Designing a minibinder for a nucleotidyltransferase family protein

A phenylalanine stands out from a helix of the target, a nucleotidyltransferase family protein from Ignavibacteria. With the leucine beside it, it forms a hydrophobic patch next to a strand and loop rich in charged residues. The binder is a helical protein of 88 residues.

Target sequence: MDKTEIQYLLKKNMHKLESMFGVTNIGLFGSYARDENNEQSDIDIVVEVMGADLFLMASLKNYLENIFQKKVDIVRLRKNMNNLLKKRIEQNALYVR

Starting binder sequence: NVEDLVSVFKTNAPDDPEEMVKEIAQVISRAMNPDASPEEREYYENLVNYLISIILYYVPPEEIMEMARRMGTPEARKLLRKIREKLQ

Structure prediction before any mutation:
Amino acid sequence: MDKTEIQYLLKKNMHKLESMFGVTNIGLFGSYARDENNEQSDIDIVVEVMGADLFLMASLKNYLENIFQKKVDIVRLRKNMNNLLKKRIEQNALYVR
Amino acid sequence: NVEDLVSVFKTNAPDDPEEMVKEIAQVISRAMNPDASPEEREYYENLVNYLISIILYYVPPEEIMEMARRMGTPEARKLLRKIREKLQ
């Protein structure tokens, strides 16, 4: 599985992501976005959501793991998040939509 | 499941502790729900205690308490009590 395949699957499922989880923007970052992934790499996903809820985010993580058949780390984009992390995401993230 | 929930919490806790305090308060609100069964209340109470232990690893208790005081909700006051209890 590579970044092109991940982006395709995210785009294909965007309607469900929006309706079921309140996703307004979603992207790939980390090793998969840089083509530096290996078999042990987790898929790093950045997301913007209308309503933040820890349980909803856990459900979203599970949903994406079922689609990708790989472990997913989800970072919710926030105004008050660590500036260094925010900058890395902005420089490297491949957003779908 | 608890593993996914804890994973999301740990991933985001170091980068935005104020938001993580709000997330704990939301779990406290579920434990305070009058419609929750005794089993659900115990589950959420145990989860609250676990999440507090995690955030205390990243954030000084004084800062967490300040964040909770700014919220001013019943859930935030309960969080304050739980942190004080852990410090004794």

Nothing here is measured at the bench: the structures and the effect of every change are computed predictions.

At the start, binder residues L5, V27, R30, Y44 and L47 surround that phenylalanine, the target's F55, while binder L5, V8, F9 and E23 meet its neighbour L54. On the polar side, binder N12 hydrogen bonds to the target's strand backbone, and binder D4, D16 and E19 pair with target K61, R78 and R76, respectively. Each design makes substitutions in the best design so far, initially this starting binder.

With E19->F + Q26->K, the modelled interaction gets much weaker. Binder E19, on helix 2, lies against target R76 and R78, while binder Q26 only grazes target A52, D53 and L54. The pair removes a salt bridge and adds positive charge, plausibly a poor match for those arginines, but the model cannot place this binder reliably, and the two effects are not separated.

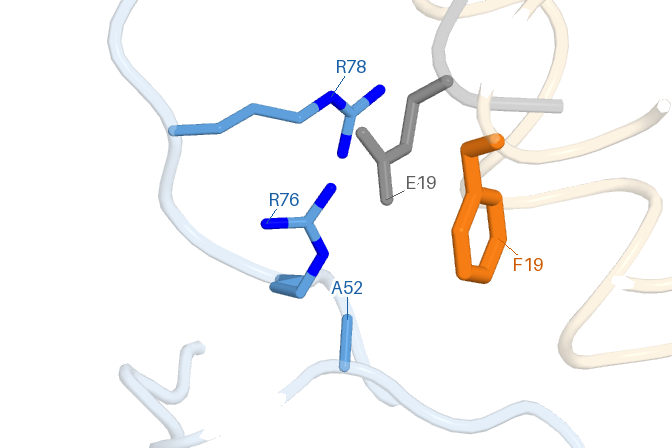
E19->F near target A52, R76 and R78, with the old side chain gray, the new one orange and target residues blue. In every panel, a dashed line is a polar contact in that particular model; the text goes by what most predictions agree on, which may be fewer bonds.

E19->D + E23->R makes binding far less likely, by the model. Aspartate keeps the charge at binder position 19 but may be too short to reach target R76. Arginine replaces a glutamate that hydrogen bonds to the backbone of target L54. Either could be responsible, and there is no dependable complex to inspect.

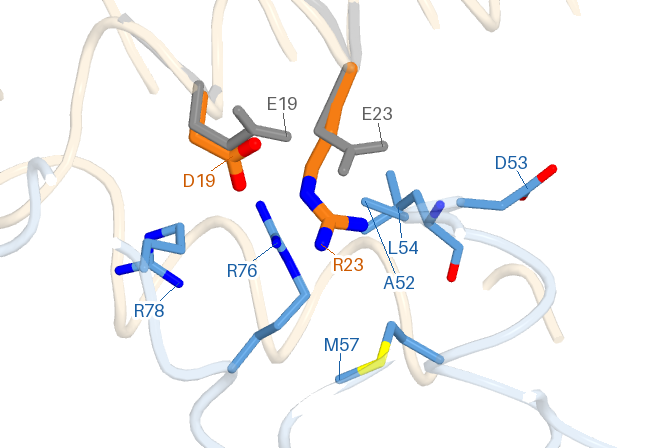
E19->D + E23->R laid onto the earlier pose, with target L54, M57, R76 and R78.

D15->Q + L47->D also greatly weakens the modelled interaction. Binder D15 sits in a loop against target N82 and L85, and its hydrogen bond to N82 uses only backbone atoms, which glutamine also has. Binder L47, on helix 3, touches target F55. I suspect the cost of putting a carboxylate beside that ring, though the new placement is uncertain and neither substitution is tested alone.

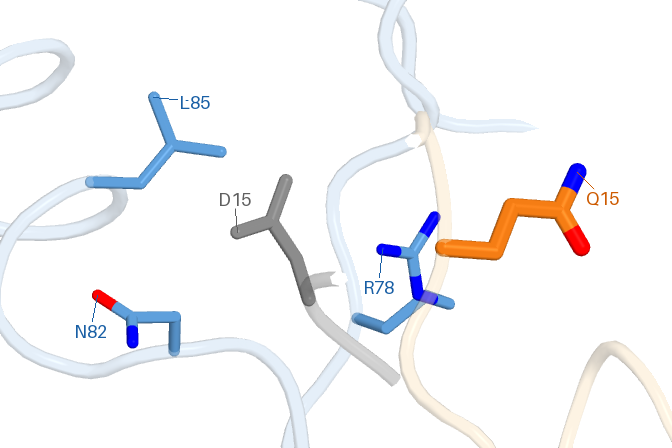
D15->Q laid onto the earlier pose, beside target R78, N82 and L85.

T11->W leaves the binder much less likely to bind, by the model. The threonine, on helix 1, just brushes target D73, I74 and V75. A large, rigid indole may not fit against this strand, and it offers no charge to complement the aspartate, but the prediction is too unsettled to show where it goes.

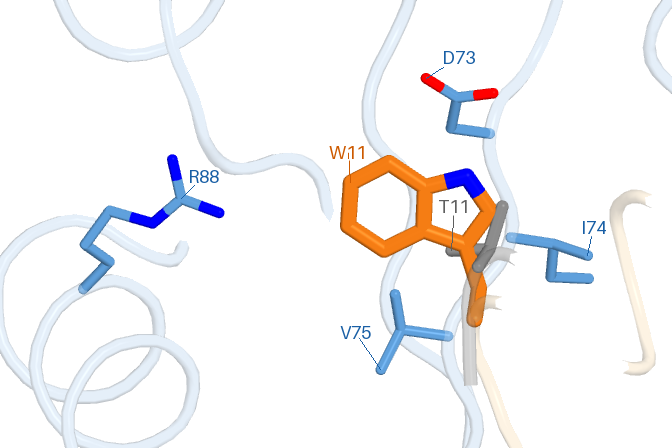
T11->W with target D73, I74, V75 and R88.

After D4->W + F9->L, the modelled interaction is far weaker. Binder D4 rests on target A58 and forms a salt bridge with K61, while binder F9 touches target L54. Helix 1 thus gains bulk at one site and loses an aromatic ring at another. Either might disturb its seating, and the model finds no convincing way to dock it.

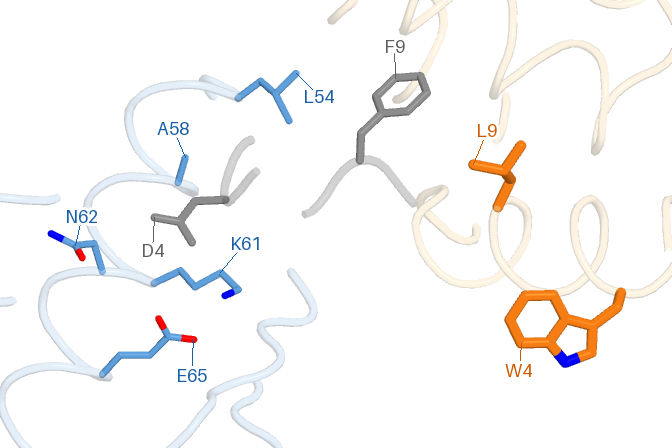
D4->W + F9->L laid onto the earlier pose, with target L54, A58, K61 and E65.

E19->L on its own sharply weakens the modelled interaction. Leucine cannot replace the salt bridge to target R76, and the binder loses its well-defined position. This isolated change suggests that the carboxylate matters. The designs carrying phenylalanine or aspartate here are consistent with a need for both charge and reach.

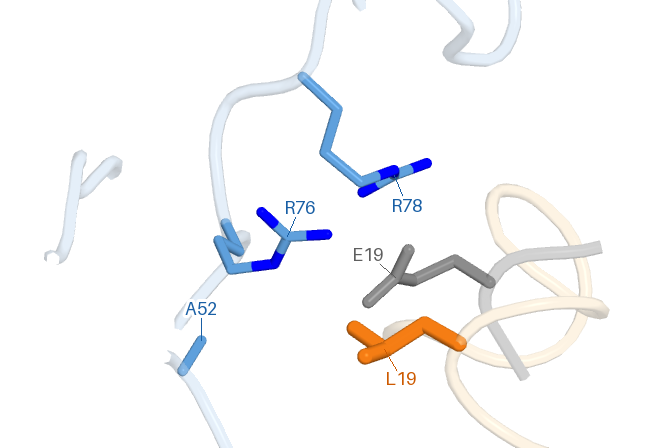
E19->L beside target A52, R76 and R78.

With T11->R + E23->F, the modelled interaction gets much stronger, and this becomes the best design so far. Where threonine hardly reached the strand, binder R11 lies along target V75 and forms a salt bridge with D73. Unlike tryptophan, it offers flexibility and a complementary charge. Binder F23 gives up the glutamate's backbone hydrogen bond but spreads its ring over target A52, D53 and L54. Both look useful, and I cannot divide the credit. The surroundings adjust too: binder E19 gains a salt bridge to target R78, binder V8 trades target K61 for A58, and binder F9 draws away from target L54.

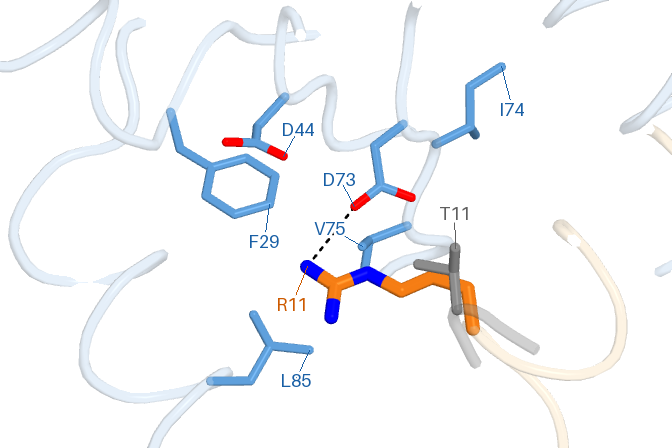
T11->R with target F29, D44, D73, I74 and V75.

Adding V8->Y + Q26->W makes binding much less likely, by the model. Binder V8 nestles among target L54, M57 and A58, and binder Q26 now hydrogen bonds to the backbone of target A52 and L54. Tyrosine probably crowds the first site, and tryptophan cannot reproduce the amide's bonding at the second. No trustworthy arrangement emerges to tell these explanations apart.

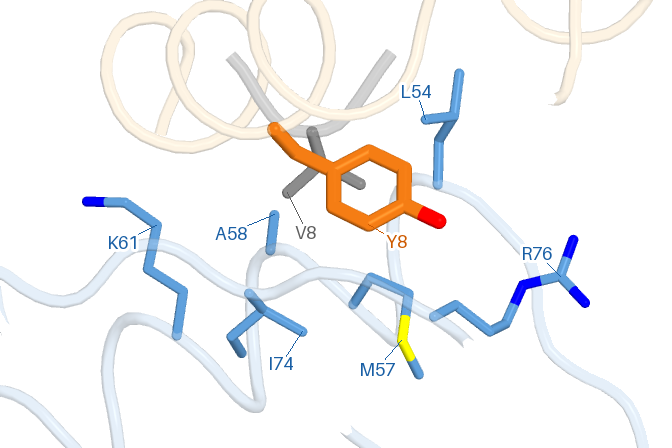
V8->Y among target L54, M57, A58 and K61.

Y43->M + Y58->H strengthens the modelled interaction, and both substitutions are carried forward. These positions lie on binder helix 3, and neither has a persistent contact with the target before or after. The contacts do not explain the gain; an effect on the binder's own fold is possible.

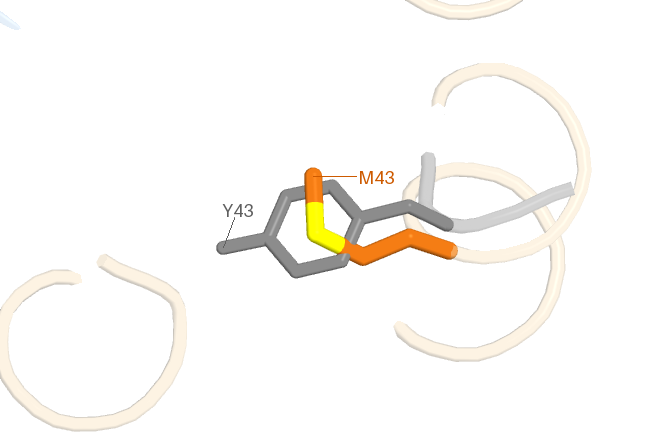
Y43->M, with no target residue close enough to draw.

N12->W gives a far weaker modelled interaction. The binder's asparagine hydrogen bonds to the backbone of target I74 and R76, as well as to R78. Tryptophan still fits, leaning on target M57, R76 and R78, but those hydrogen bonds disappear, along with one from binder D15 to the backbone of target N82. Nonpolar contact apparently cannot make up for a small amide that satisfies the strand's exposed polar groups.

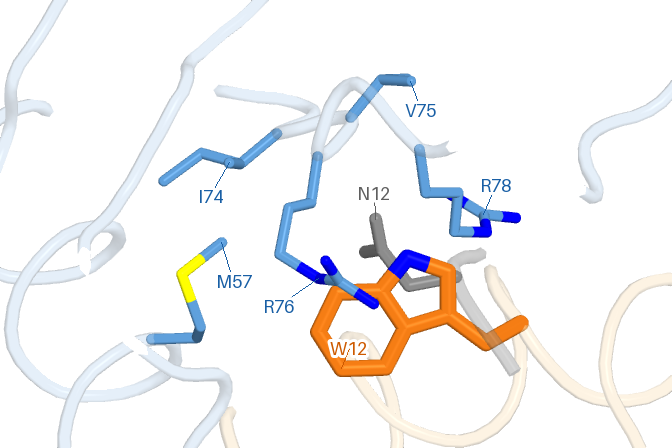
N12->W with target M57, I74, V75, R76 and R78.

S29->A leaves the predicted likelihood of binding about the same and is not kept. Neither side chain at this helix 2 position consistently reaches the target. Binder N12 picks up a contact with target M57, without evident benefit.

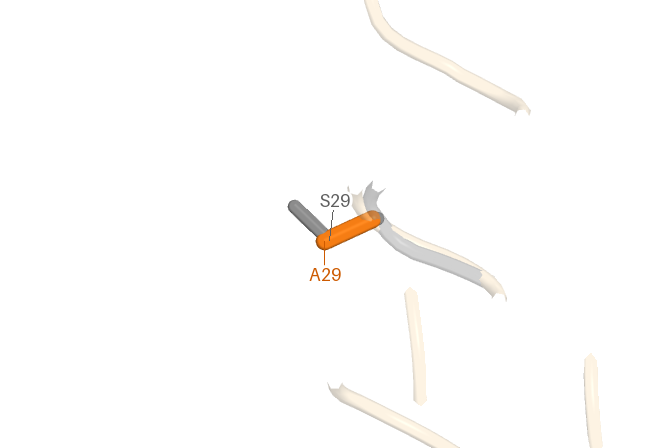
S29->A, with no target residue within drawing range.

A13->G makes the binder more likely to bind, by the model, and joins the best design so far. Neither residue holds a contact with the target, so the interface offers no direct explanation. Position 13 follows N12 near the end of binder helix 1, where glycine might ease the turn into the loop.

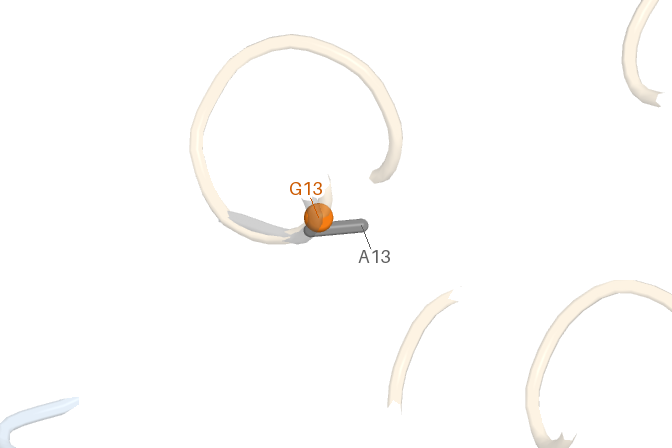
A13->G, with no target residue near enough to show.

With S37->T + K82->M, the modelled interaction is essentially unchanged, and the pair is left behind. Binder position 37 is in a loop and position 82 is on helix 5. Neither engages the target with its old or new side chain, which fits the neutral result.

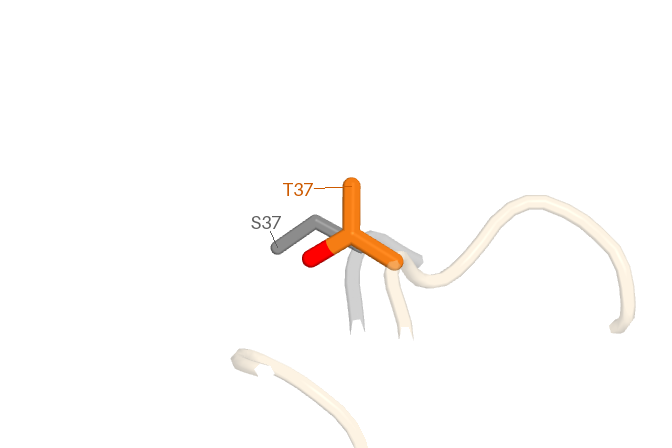
S37->T, with no target residue close enough to appear.

The model finds L5->F + R11->Y much less likely to bind. Binder L5 fits against target L54, F55 and A58, where a phenyl ring may be too large. Tyrosine at binder position 11 removes the charge that pairs with target D73. That echoes the earlier tryptophan at this position, although a double substitution with no reliable docking cannot settle the cause.

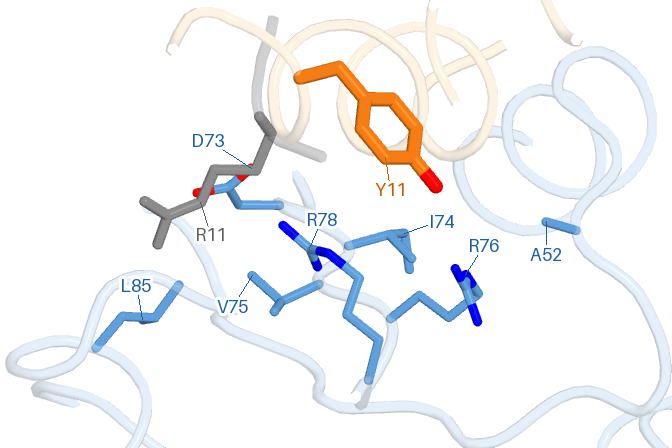
R11->Y laid onto the earlier pose, with target D73, I74, V75 and R76.

D4->A makes little difference to the modelled interaction and is not retained. Alanine still touches target A58 and K61. It loses the salt bridge to K61 but also removes a negative charge near target E65, so the effects may cancel. Meanwhile binder R11 switches its salt bridge from target D73 to D44. The acid at position 4 seems dispensable, which points to tryptophan's bulk or to F9->L as the trouble in that earlier pair.

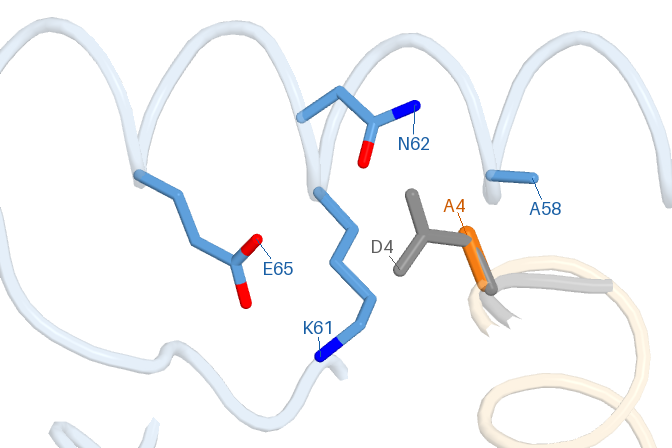
D4->A beside target A58, K61, N62 and E65.

K22->R + L51->I is about as likely to bind as the best design so far, by the model, and does not replace it. These are conservative changes on binder helices 2 and 3, without lasting target contacts in either form. Binder F23 slips off target D53 at no apparent cost.

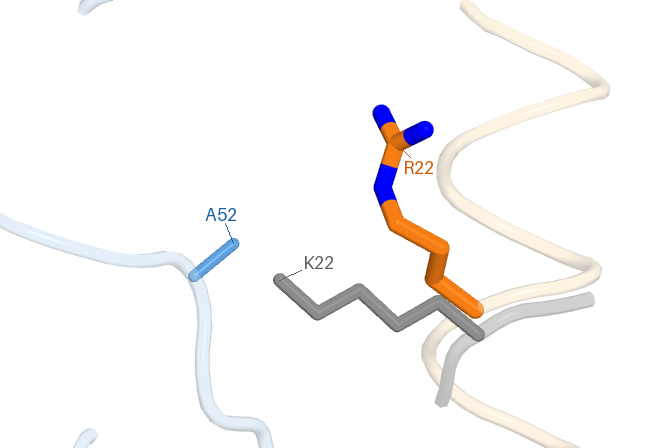
K22->R with target A52.

The modelled interaction holds level with N1->M, which is not carried forward. The binder's first residue has no stable contact with the target as either asparagine or methionine, so the added hydrophobic surface seems to find no partner.

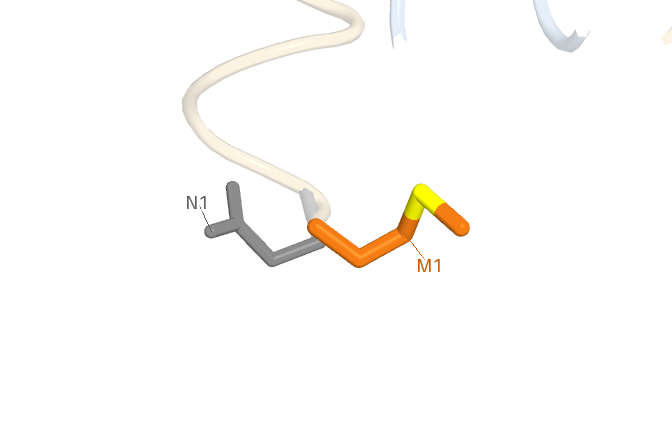
N1->M, with no target residue near enough to draw.

With F9->R + F23->Q, the modelled interaction gets much weaker. Glutamine removes the binder ring that covers target A52, D53 and L54. Binder F9 by now only skims target L54, but arginine there would bring charge to the hydrophobic patch and might disturb the binder's core. The model cannot settle on a complex, and either substitution could be the cause.

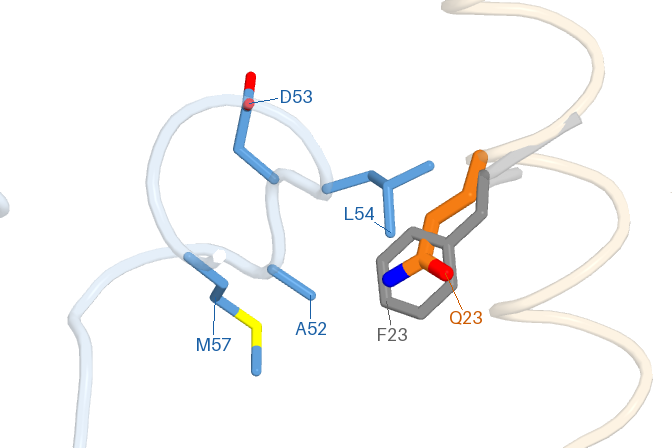
F23->Q laid onto the earlier pose, with target A52, D53, L54 and M57.

The best design overall carries T11->R + A13->G + E23->F + Y43->M + Y58->H. Its interface is confidently predicted, and its modelled interaction is much stronger than that of the starting binder.

Final binder sequence: NVEDLVSVFKRNGPDDPEEMVKFIAQVISRAMNPDASPEEREMYENLVNYLISIILYHVPPEEIMEMARRMGTPEARKLLRKIREKLQ

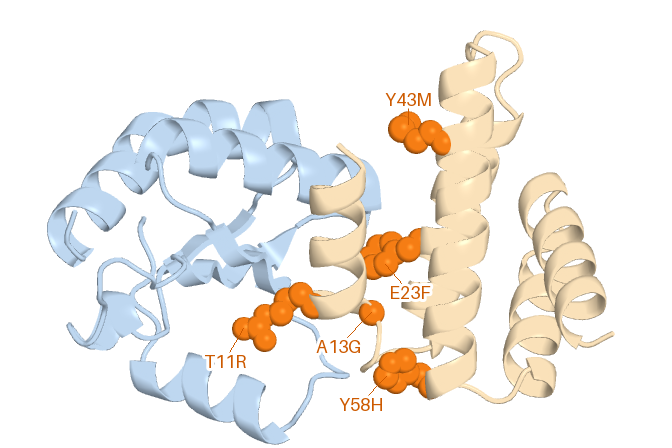
The whole final complex, with the target pale blue, the binder pale orange and side chains that differ from the start as orange spheres.

The predictions favor a closely fitted cover over the target's L54 and F55. Binder L5 and V8 supply modest aliphatic side chains, F23 lays a ring over target A52 to L54, and binder V27, R30 and Y44 gather around target F55. Binder Q26 adds an amide that bonds to the neighbouring target backbone.

On the polar side, they favor asparagine at binder position 12 for the strand backbone, glutamate at 19 for target R76, and a long, positive side chain at 11 near target D73 and D44, though that arginine's benefit is only seen together with F23. Binder D15 finishes paired with target R78, while position 4 accepts alanine as readily as aspartate. Glycine at 13 and the binder pair M43 and H58 are favored for reasons the contacts do not reveal.

The changes to avoid, by these predictions, are hydrophobic replacements for binder N12 or E19 and aromatic rings at position 11. On the less direct evidence of paired substitutions, the same goes for large aromatics at 4, 5, 8 or 26, a shorter acid at 19, arginine or glutamine at 23, and charges at 9 or 47 beside the target's hydrophobic patch.